# A nanobody against a halobacterial peroxiredoxin

The nanobody covered a mostly helical surface on its target, a thioredoxin-dependent peroxiredoxin from Halobacteria. Leucines lay there among arginines and acidic side chains, offering both nonpolar and charged partners. Every structure and change in binding described here was predicted, and none was measured.

Target sequence: MTLDEGSDAPTVTAPNQDGEAVSLEFDEPTVVYFYPKDDTPGCTIEANQFQREYETYRDAGVDVYGVSRDDVDSHDSFCQQEGLEFDLLADPDAEIADAFDVELRDSGVTTRTTFFLADGEVKAVYESVDPDGHARDILLDALDDGLVSLPE

Starting nanobody: ELQLVESGGGLVQAGGSLTVSCAASGFKFHRYDMGWSRQAPGKERELVAAITPFGITTYADTVKGRFTISRDNAKNTLYLQMNSLKPEDTAMYYCAASSKNSYPWTLSSFDYWGQGTQVTVSG

Folding the sequences together gives this model.
């Protein structure tokens, strides 16, 4: 069972694609999206679309993190190939996935699940995500719900 | 019901300018990618310009630098400002909306279309 809206956000400490430790308490608006595996077609679509929307995400004050069980070296290659400016967090032991109660597939990879977090709390949960259009939908939902705003 | 109604078409001389508009209703306009396509006599329909809810635009190479797509989310209205018009721009111009929150960079990305407004460039 994935964490519900209104749950306290888990704290996260994990290396990013550069091997640097990232610690998140989710006080500021943040999207964490779980995806199965680097360099696969659906995951590439999702990452590229988050990158395409990333300037708007920053304008709205929303950080973006991708999470998979791939290691730091895989994330580094994926970020360079696709030109990603947001961080990918390495979760090879599924510790972040476990903290968010994200379901694993039979192959051991995470299901495609996304959380919007703010004020230390889960504000929205997206399960069984279709990667095409997802990055834009999240931001539009957050704006419609009044969770964030864009500069005039 | 989702409706897209174009207006502002007409006859204009080569080198002139014209703005066409599209009034949208029946959906949350501010959440949709919008676009303009055109179809000239004897030609296939082509995507002319598209714009995201956040104002990110794309243009066909044939109109880049001459046409400007814009939207007014408060008025549920899409615009196409056409400058330096050429006879080759003569076409029926169609307003389009995408019902999916996806990357709308092809003609097939758009699910809904208006009836069109004729632009004729003479001379």

Numbering runs sequentially along each chain, with no antibody scheme applied. Initially, the binder's CDR1 faced target Asp141 and Asp144 and also engaged target Arg136. CDR2 covered the leucines, and CDR3 reached target Arg52, Gly133 and Asp137. Each design was built on the best one so far, the incumbent, and compared with it.

## CDR2 and the leucine patch

The binder carrying Phe54Val/Asn101Tyr/Pro104Arg was predicted to bind far worse than the starting design. Binder Phe54 had nestled against target Thr56, Arg136, Leu139, Leu140, Leu143 and Leu150, while Asn101 hydrogen-bonded to target Gly133 and Asp137. Binder Pro104 had no lasting partner. The variant could not be placed reliably. Valine may have been too small for the patch, but its effect was not isolated.

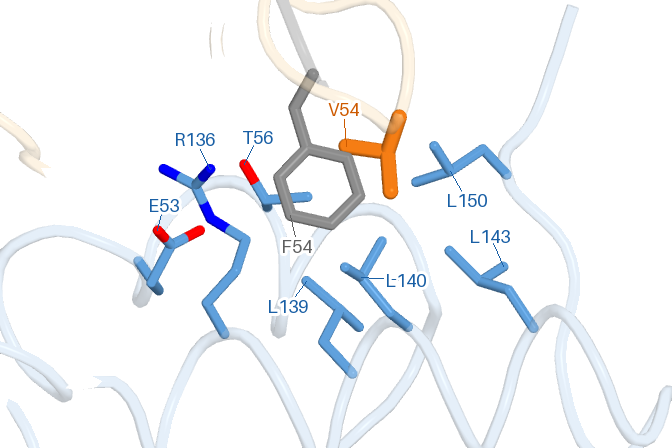
Binder Phe54Val, with the old side chain gray and the new one orange, beside target residues in blue, including Thr56, Leu139 and Leu140. Only one of the repeated predictions is pictured each time, with dashes for its possible hydrogen bonds; some don't hold up in repeat predictions, and the text doesn't count them.

With Arg31His/Phe54His/Asn101Tyr, binding would probably have been severely compromised. Besides disturbing positions 54 and 101 again, this removed the binder arginine that lay on target Leu140 and formed salt bridges with target Asp141 and Asp144. No dependable complex emerged. Histidine is shorter than arginine, mostly neutral, and more polar than phenylalanine, so it plausibly suited neither site.

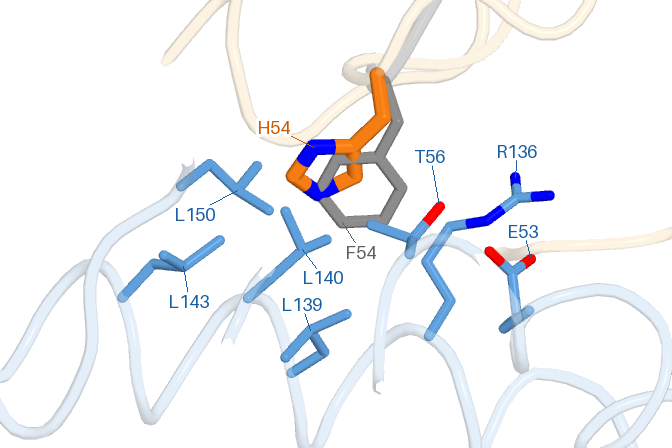
Binder Phe54His, overlaid on the earlier pose, near target Leu139, Leu140 and Leu143.

Grafting Phe54Gln alone onto the incumbent greatly loosened its predicted grip and left its position uncertain. This isolated binder position 54, suggesting that a polar amide was a poor substitute for a ring among the target's leucines.

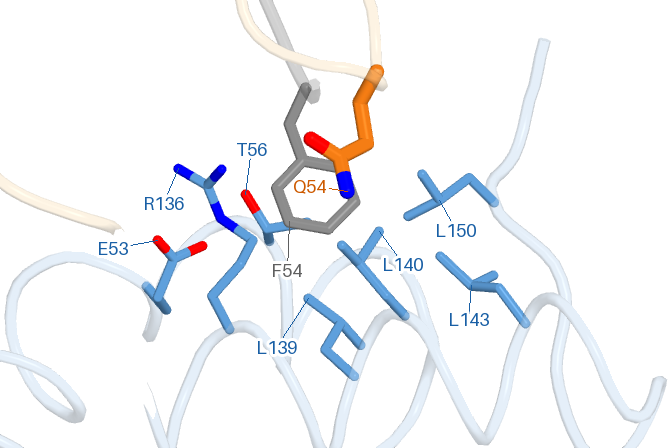
Binder Phe54Gln beside target Thr56, Arg136 and Leu140.

The Asp33Glu/Phe54Ile/Tyr103Ala design underperformed the incumbent in computed binding. Binder Asp33 had formed a salt bridge with target Arg136, and binder Tyr103 had rested on target Arg52. The mutations preserved charge at 33 and hydrophobicity at 54, but reshaped both and removed the ring at 103. Without a trustworthy pose, the cause stayed unclear.

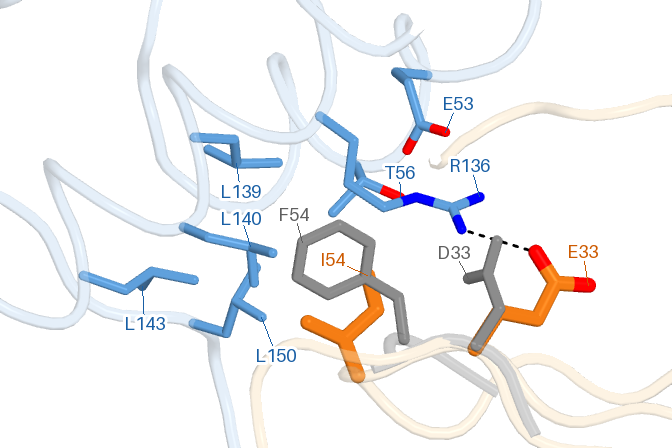
Binder Phe54Ile and Asp33Glu near target Arg136, Leu139 and Leu140.

Had Arg31Lys/Phe54Trp/Ile56Val been made, binding would probably have suffered badly. Binder Ile56 had only grazed target Arg52 and Thr56, so the likelier causes were lysine's more limited hydrogen bonding to the target's aspartates and tryptophan's bulk at the leucines. No reliable structure was available to check either idea.

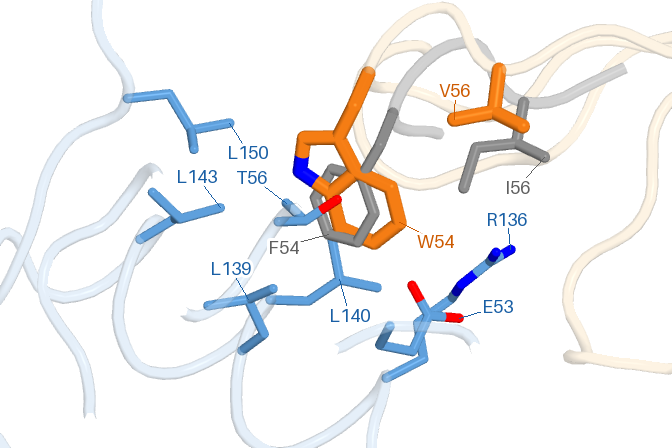
Binder Phe54Trp and Ile56Val near target Thr56, Leu140 and Leu143.

## Around target Arg52 and Arg136

Introducing Tyr103Phe left the predicted grip about unchanged, and the starting design remained the incumbent. Either ring rested against target Arg52, suggesting that the hydroxyl added little in this setting.

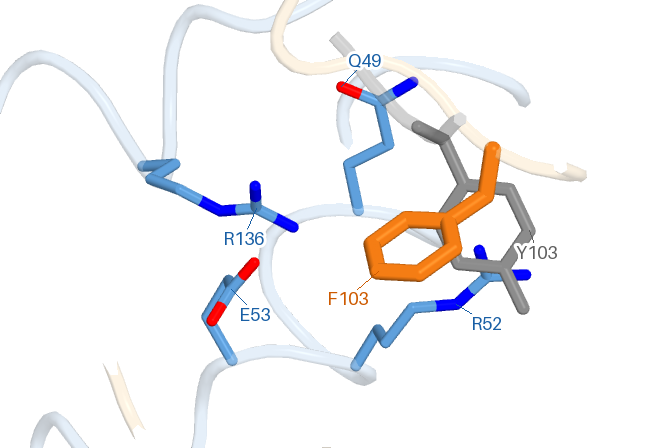
Binder Tyr103Phe beside target Gln49, Arg52 and Glu53.

The binder carrying Tyr103Trp was predicted to outperform the incumbent, and it took over. Tryptophan kept the contact with target Arg52 and added a hydrogen bond to it through the binder's backbone. The broader ring may have made a better platform for arginine's flat, charged end.

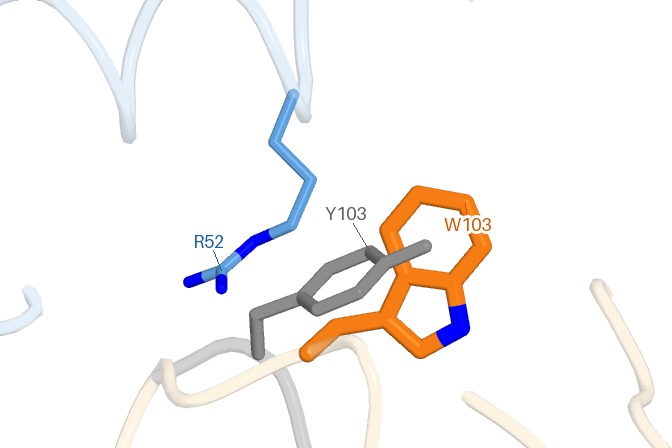
Binder Tyr103Trp beside target Arg52, with the old binder overlaid on the new pose.

With Pro53His, binding would probably have been much weaker. Binder Pro53 had sat against target Arg136, and the variant found no convincing placement. Histidine may have crowded that spot, or losing proline may have relaxed the turn presenting binder Phe54.

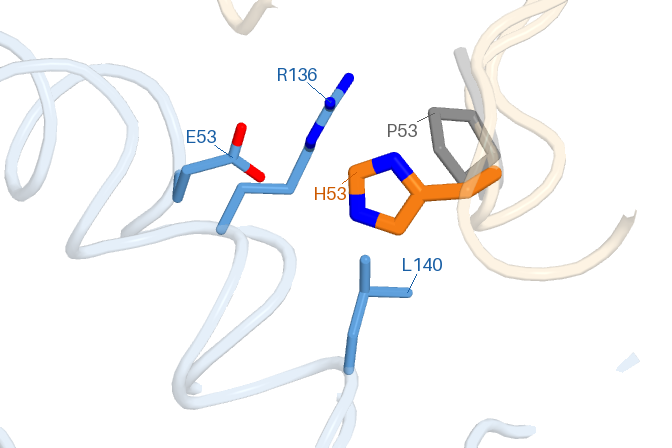
Binder Pro53His near target Glu53, Arg136 and Leu140.

Grafting Asp33Ser/Ile56Val/Asn101Tyr onto the incumbent made little difference to modelled binding, and the set was not kept. Binder Ser33 held target Arg136 by a hydrogen bond in place of the salt bridge, and Val56 lost a marginal contact with target Thr56. In the incumbent, binder Asn101 had shifted to hydrogen-bond with target Gln49, Arg52, Glu53 and Arg136. Tyrosine kept a bond to Arg52 and lay against target Gln49, Arg52, Gly133 and Arg136. This packing, with new backbone bonds from binder Ser99 and Lys100 to target Arg136, may have offset the losses.

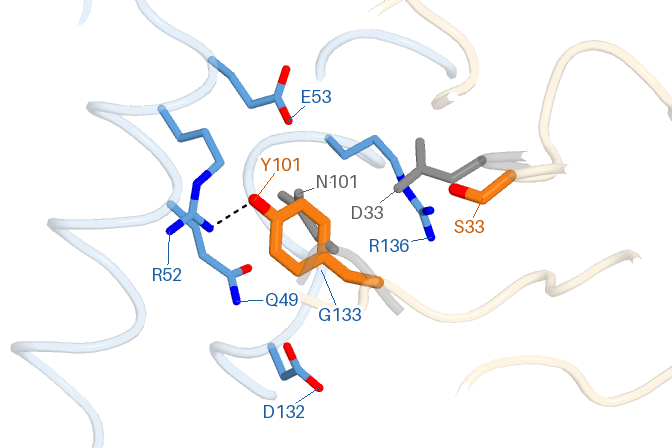
Binder Asn101Tyr and Asp33Ser near target Gln49, Arg52 and Arg136.

The Asn101Pro design beat the incumbent in predicted binding and replaced it. Proline gave up asparagine's side-chain hydrogen bonds, settled against target Gly133 and Arg136, and bonded to target Arg52 through its backbone. Next door, binder Lys100 gained a salt bridge to target Asp130 and a hydrogen bond to the backbone of target Asp132. Proline plausibly held the loop in a shape that brought this lysine within reach.

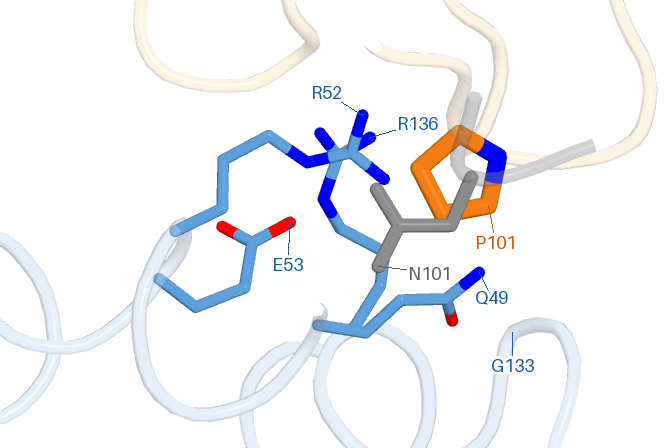
Binder Asn101Pro beside target Arg52, Gly133 and Arg136.

## CDR1, CDR3 and the target's acidic residues

Had Arg31Tyr been made, binding would probably have fallen sharply. Binder Arg31 by now formed salt bridges with target Asp137, Asp141 and Asp144. Tyrosine still touched target Asp137 and Leu140 and hydrogen-bonded to Asp141, but a neutral ring apparently could not replace the positive charge. Binder Pro101 also lost contact with target Arg136.

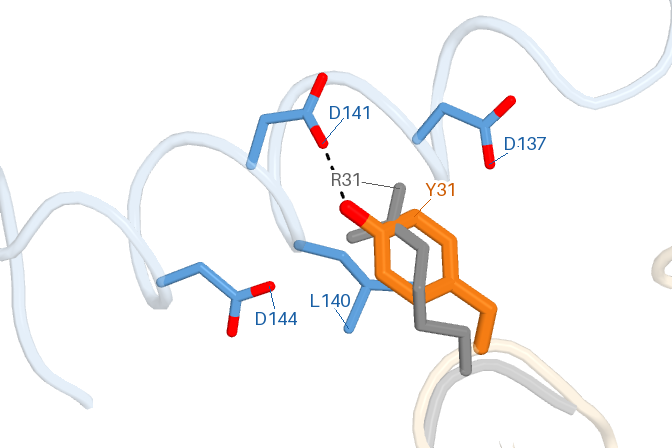
Binder Arg31Tyr among target Asp137, Leu140, Asp141 and Asp144.

Adding Lys100Arg/Pro101Asn/Trp103Tyr loosened the incumbent's predicted grip. Binder Arg100 paired with target Asp132 instead of Asp130. Asn101 hydrogen-bonded to target Arg52 and Glu53 but left Gly133, while Tyr103 stayed on target Arg52 and added a backbone bond. Two earlier gains were undone together, so the arginine's own effect was unknown.

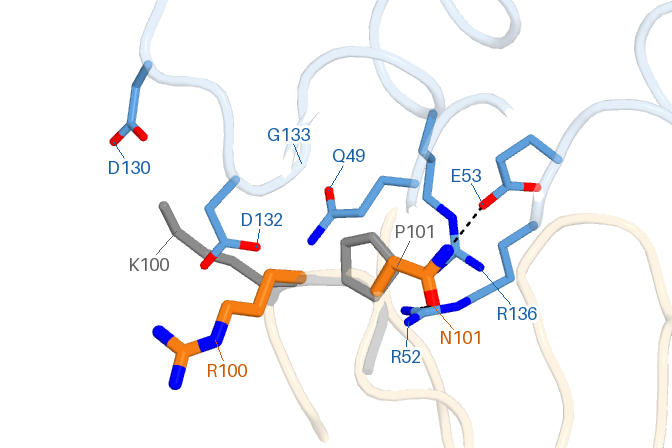
Binder Pro101Asn and Lys100Arg near target Arg52, Asp130 and Asp132.

The binder carrying Trp103Tyr/Trp105Leu/Ser108Ala surpassed the incumbent in computed binding, and all three mutations were carried forward. Where binder Trp103 had touched only target Arg52, tyrosine lay against target Gln49, Arg52 and Glu53 and hydrogen-bonded to Glu53. Binder positions 105 and 108 had no persistent contact before or after. Since tryptophan had earlier beaten tyrosine, these changes or Pro101 may have altered how the loop presented the ring, but no single mutation could be credited.

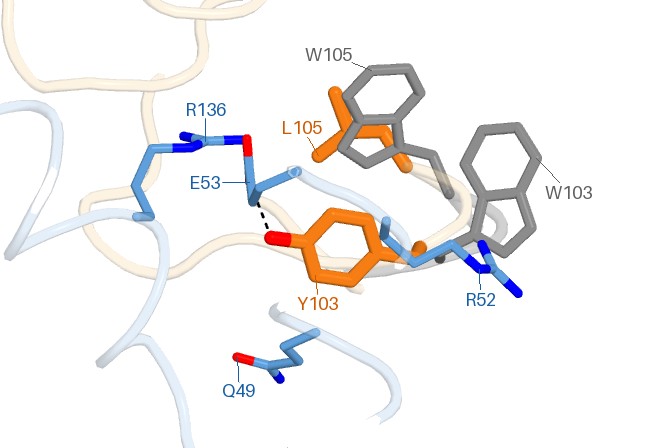
Binder Trp103Tyr and Trp105Leu with target Gln49, Arg52 and Glu53.

With Arg31Thr/Lys100Arg/Tyr103Arg, binding would probably have been heavily impaired. No pose was reliable, but threonine could not supply binder Arg31's salt bridges, and arginine at 103 would have put a positive charge where a ring had met target Arg52. The link from binder position 100 to target Asp130 may also have suffered.

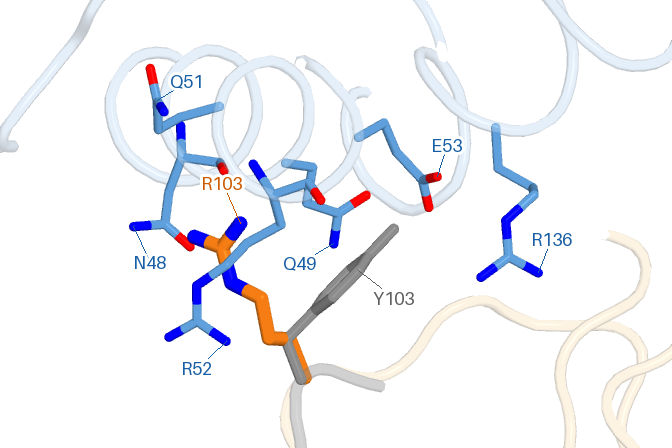
Binder Tyr103Arg, overlaid on the earlier pose, near target Gln49, Arg52 and Glu53.

Grafting Arg31Gly/Asp33Phe/Lys100Val onto the incumbent drastically weakened its expected hold. These mutations removed the charges that had paired, respectively, with the target's aspartate cluster, Arg136 and Asp130. That combined loss was a likely cause, although the complex was too uncertain to inspect.

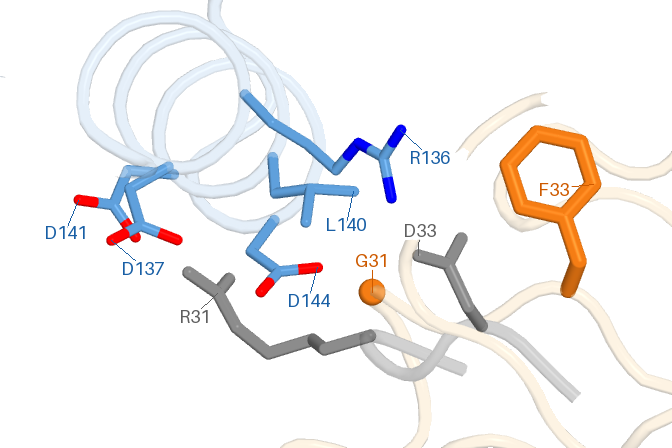
Binder Arg31Gly and Asp33Phe near target Arg136, Asp137, Asp141 and Asp144.

## Packing in CDR2 and CDR3

The Phe54Leu design fell short of the incumbent in predicted binding. Leucine still reached target Thr56 and Leu140 but lost Arg136, Leu139 and Leu143, and a new contact from binder Pro53 to target Leu140 did not compensate. Hydrophobicity alone seemed insufficient without the ring's flat breadth.

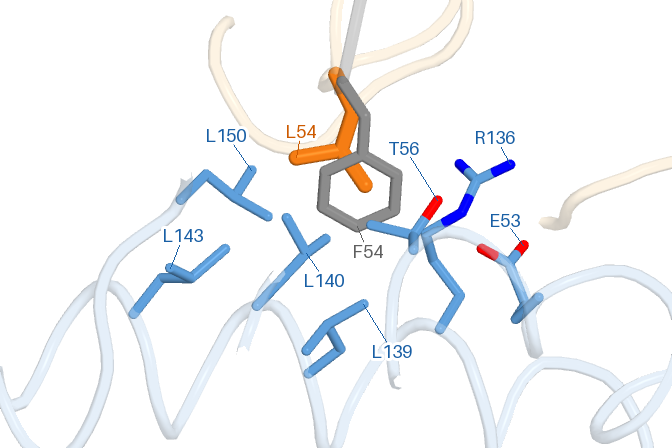
Binder Phe54Leu beside target Thr56, Leu139, Leu140 and Leu143.

Had Phe29Leu/Pro101Asn/Pro104Ser been made, binding would probably have been far poorer. Binder Asn101 moved to target Asp132, away from proline's site on Gly133 and Arg136, and binder Lys100 lost its bond to the Asp132 backbone. Ser104 lost a faint contact with target Arg52, while position 29 had no steady partner either way. Removing two prolines may have slackened CDR3, though an internal effect of Phe29Leu remained possible.

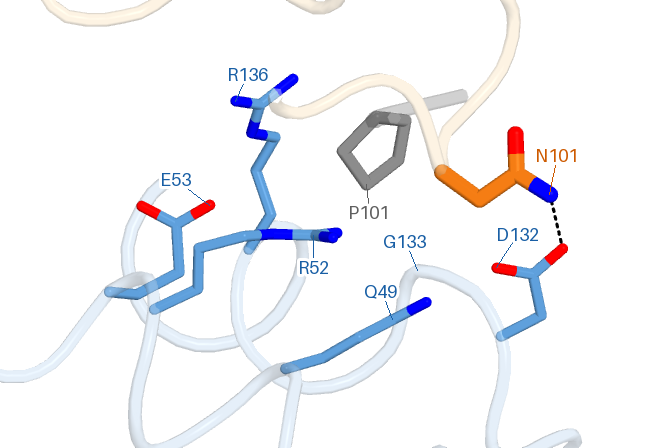
Binder Pro101Asn near target Asp132, Gly133 and Arg136.

Introducing Pro53Val loosened the incumbent's modelled grip. Valine kept the contact with target Arg136 and added Leu140, and binder Tyr103 gained a backbone bond to target Arg52, so the contacts did not explain the loss. Proline's backbone restraint may have mattered more.

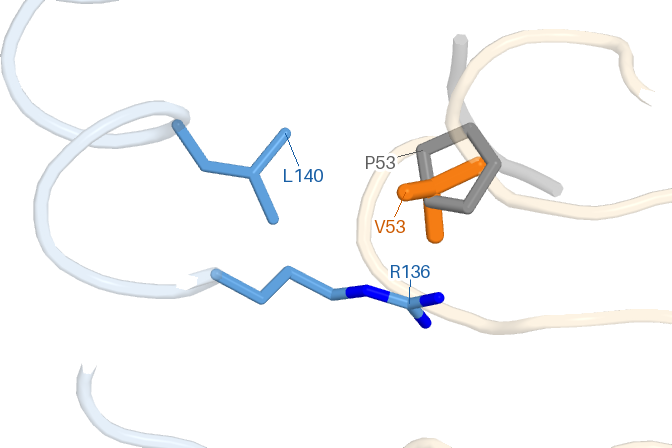
Binder Pro53Val beside target Arg136 and Leu140.

## The interface as a whole

The best design carried Asn101Pro/Trp105Leu/Ser108Ala, with position 103 back at tyrosine. It had a confidently modelled interface and was predicted to bind far better than the start.

Final nanobody: ELQLVESGGGLVQAGGSLTVSCAASGFKFHRYDMGWSRQAPGKERELVAAITPFGITTYADTVKGRFTISRDNAKNTLYLQMNSLKPEDTAMYYCAASSKPSYPLTLASFDYWGQGTQVTVSG

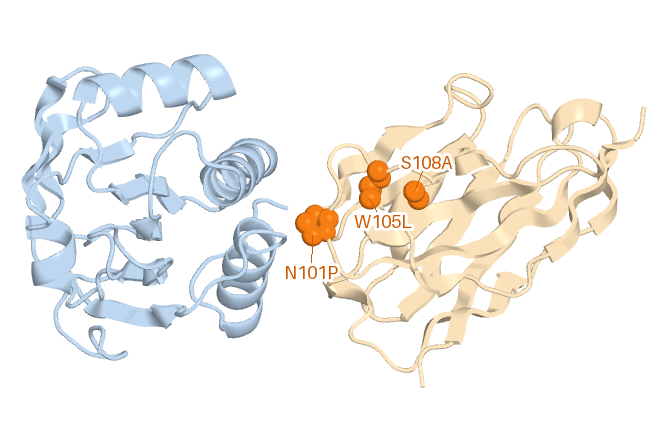
The final complex, with the target pale blue, the binder pale orange and the side chains that differ from the start as orange spheres.

The predictions favored phenylalanine at binder position 54 to span the target's leucines, proline beside it at 53, and arginine at 31 facing target Asp137, Asp141 and Asp144. Binder His30 added a hydrogen bond to target Asp144 but was never varied. Binder Asp33 paired with target Arg136, though serine was tolerated in one combination.

In CDR3, they favored Pro101, with Lys100 reaching target Asp130, and an aromatic ring at 103 against target Arg52. In the best design, that ring was tyrosine, accompanied by Leu105 and Ala108. They argued against polar or aliphatic replacements for Phe54, neutralizing position 31, and giving up the prolines at 53 and 101, even for residues that offered new contacts.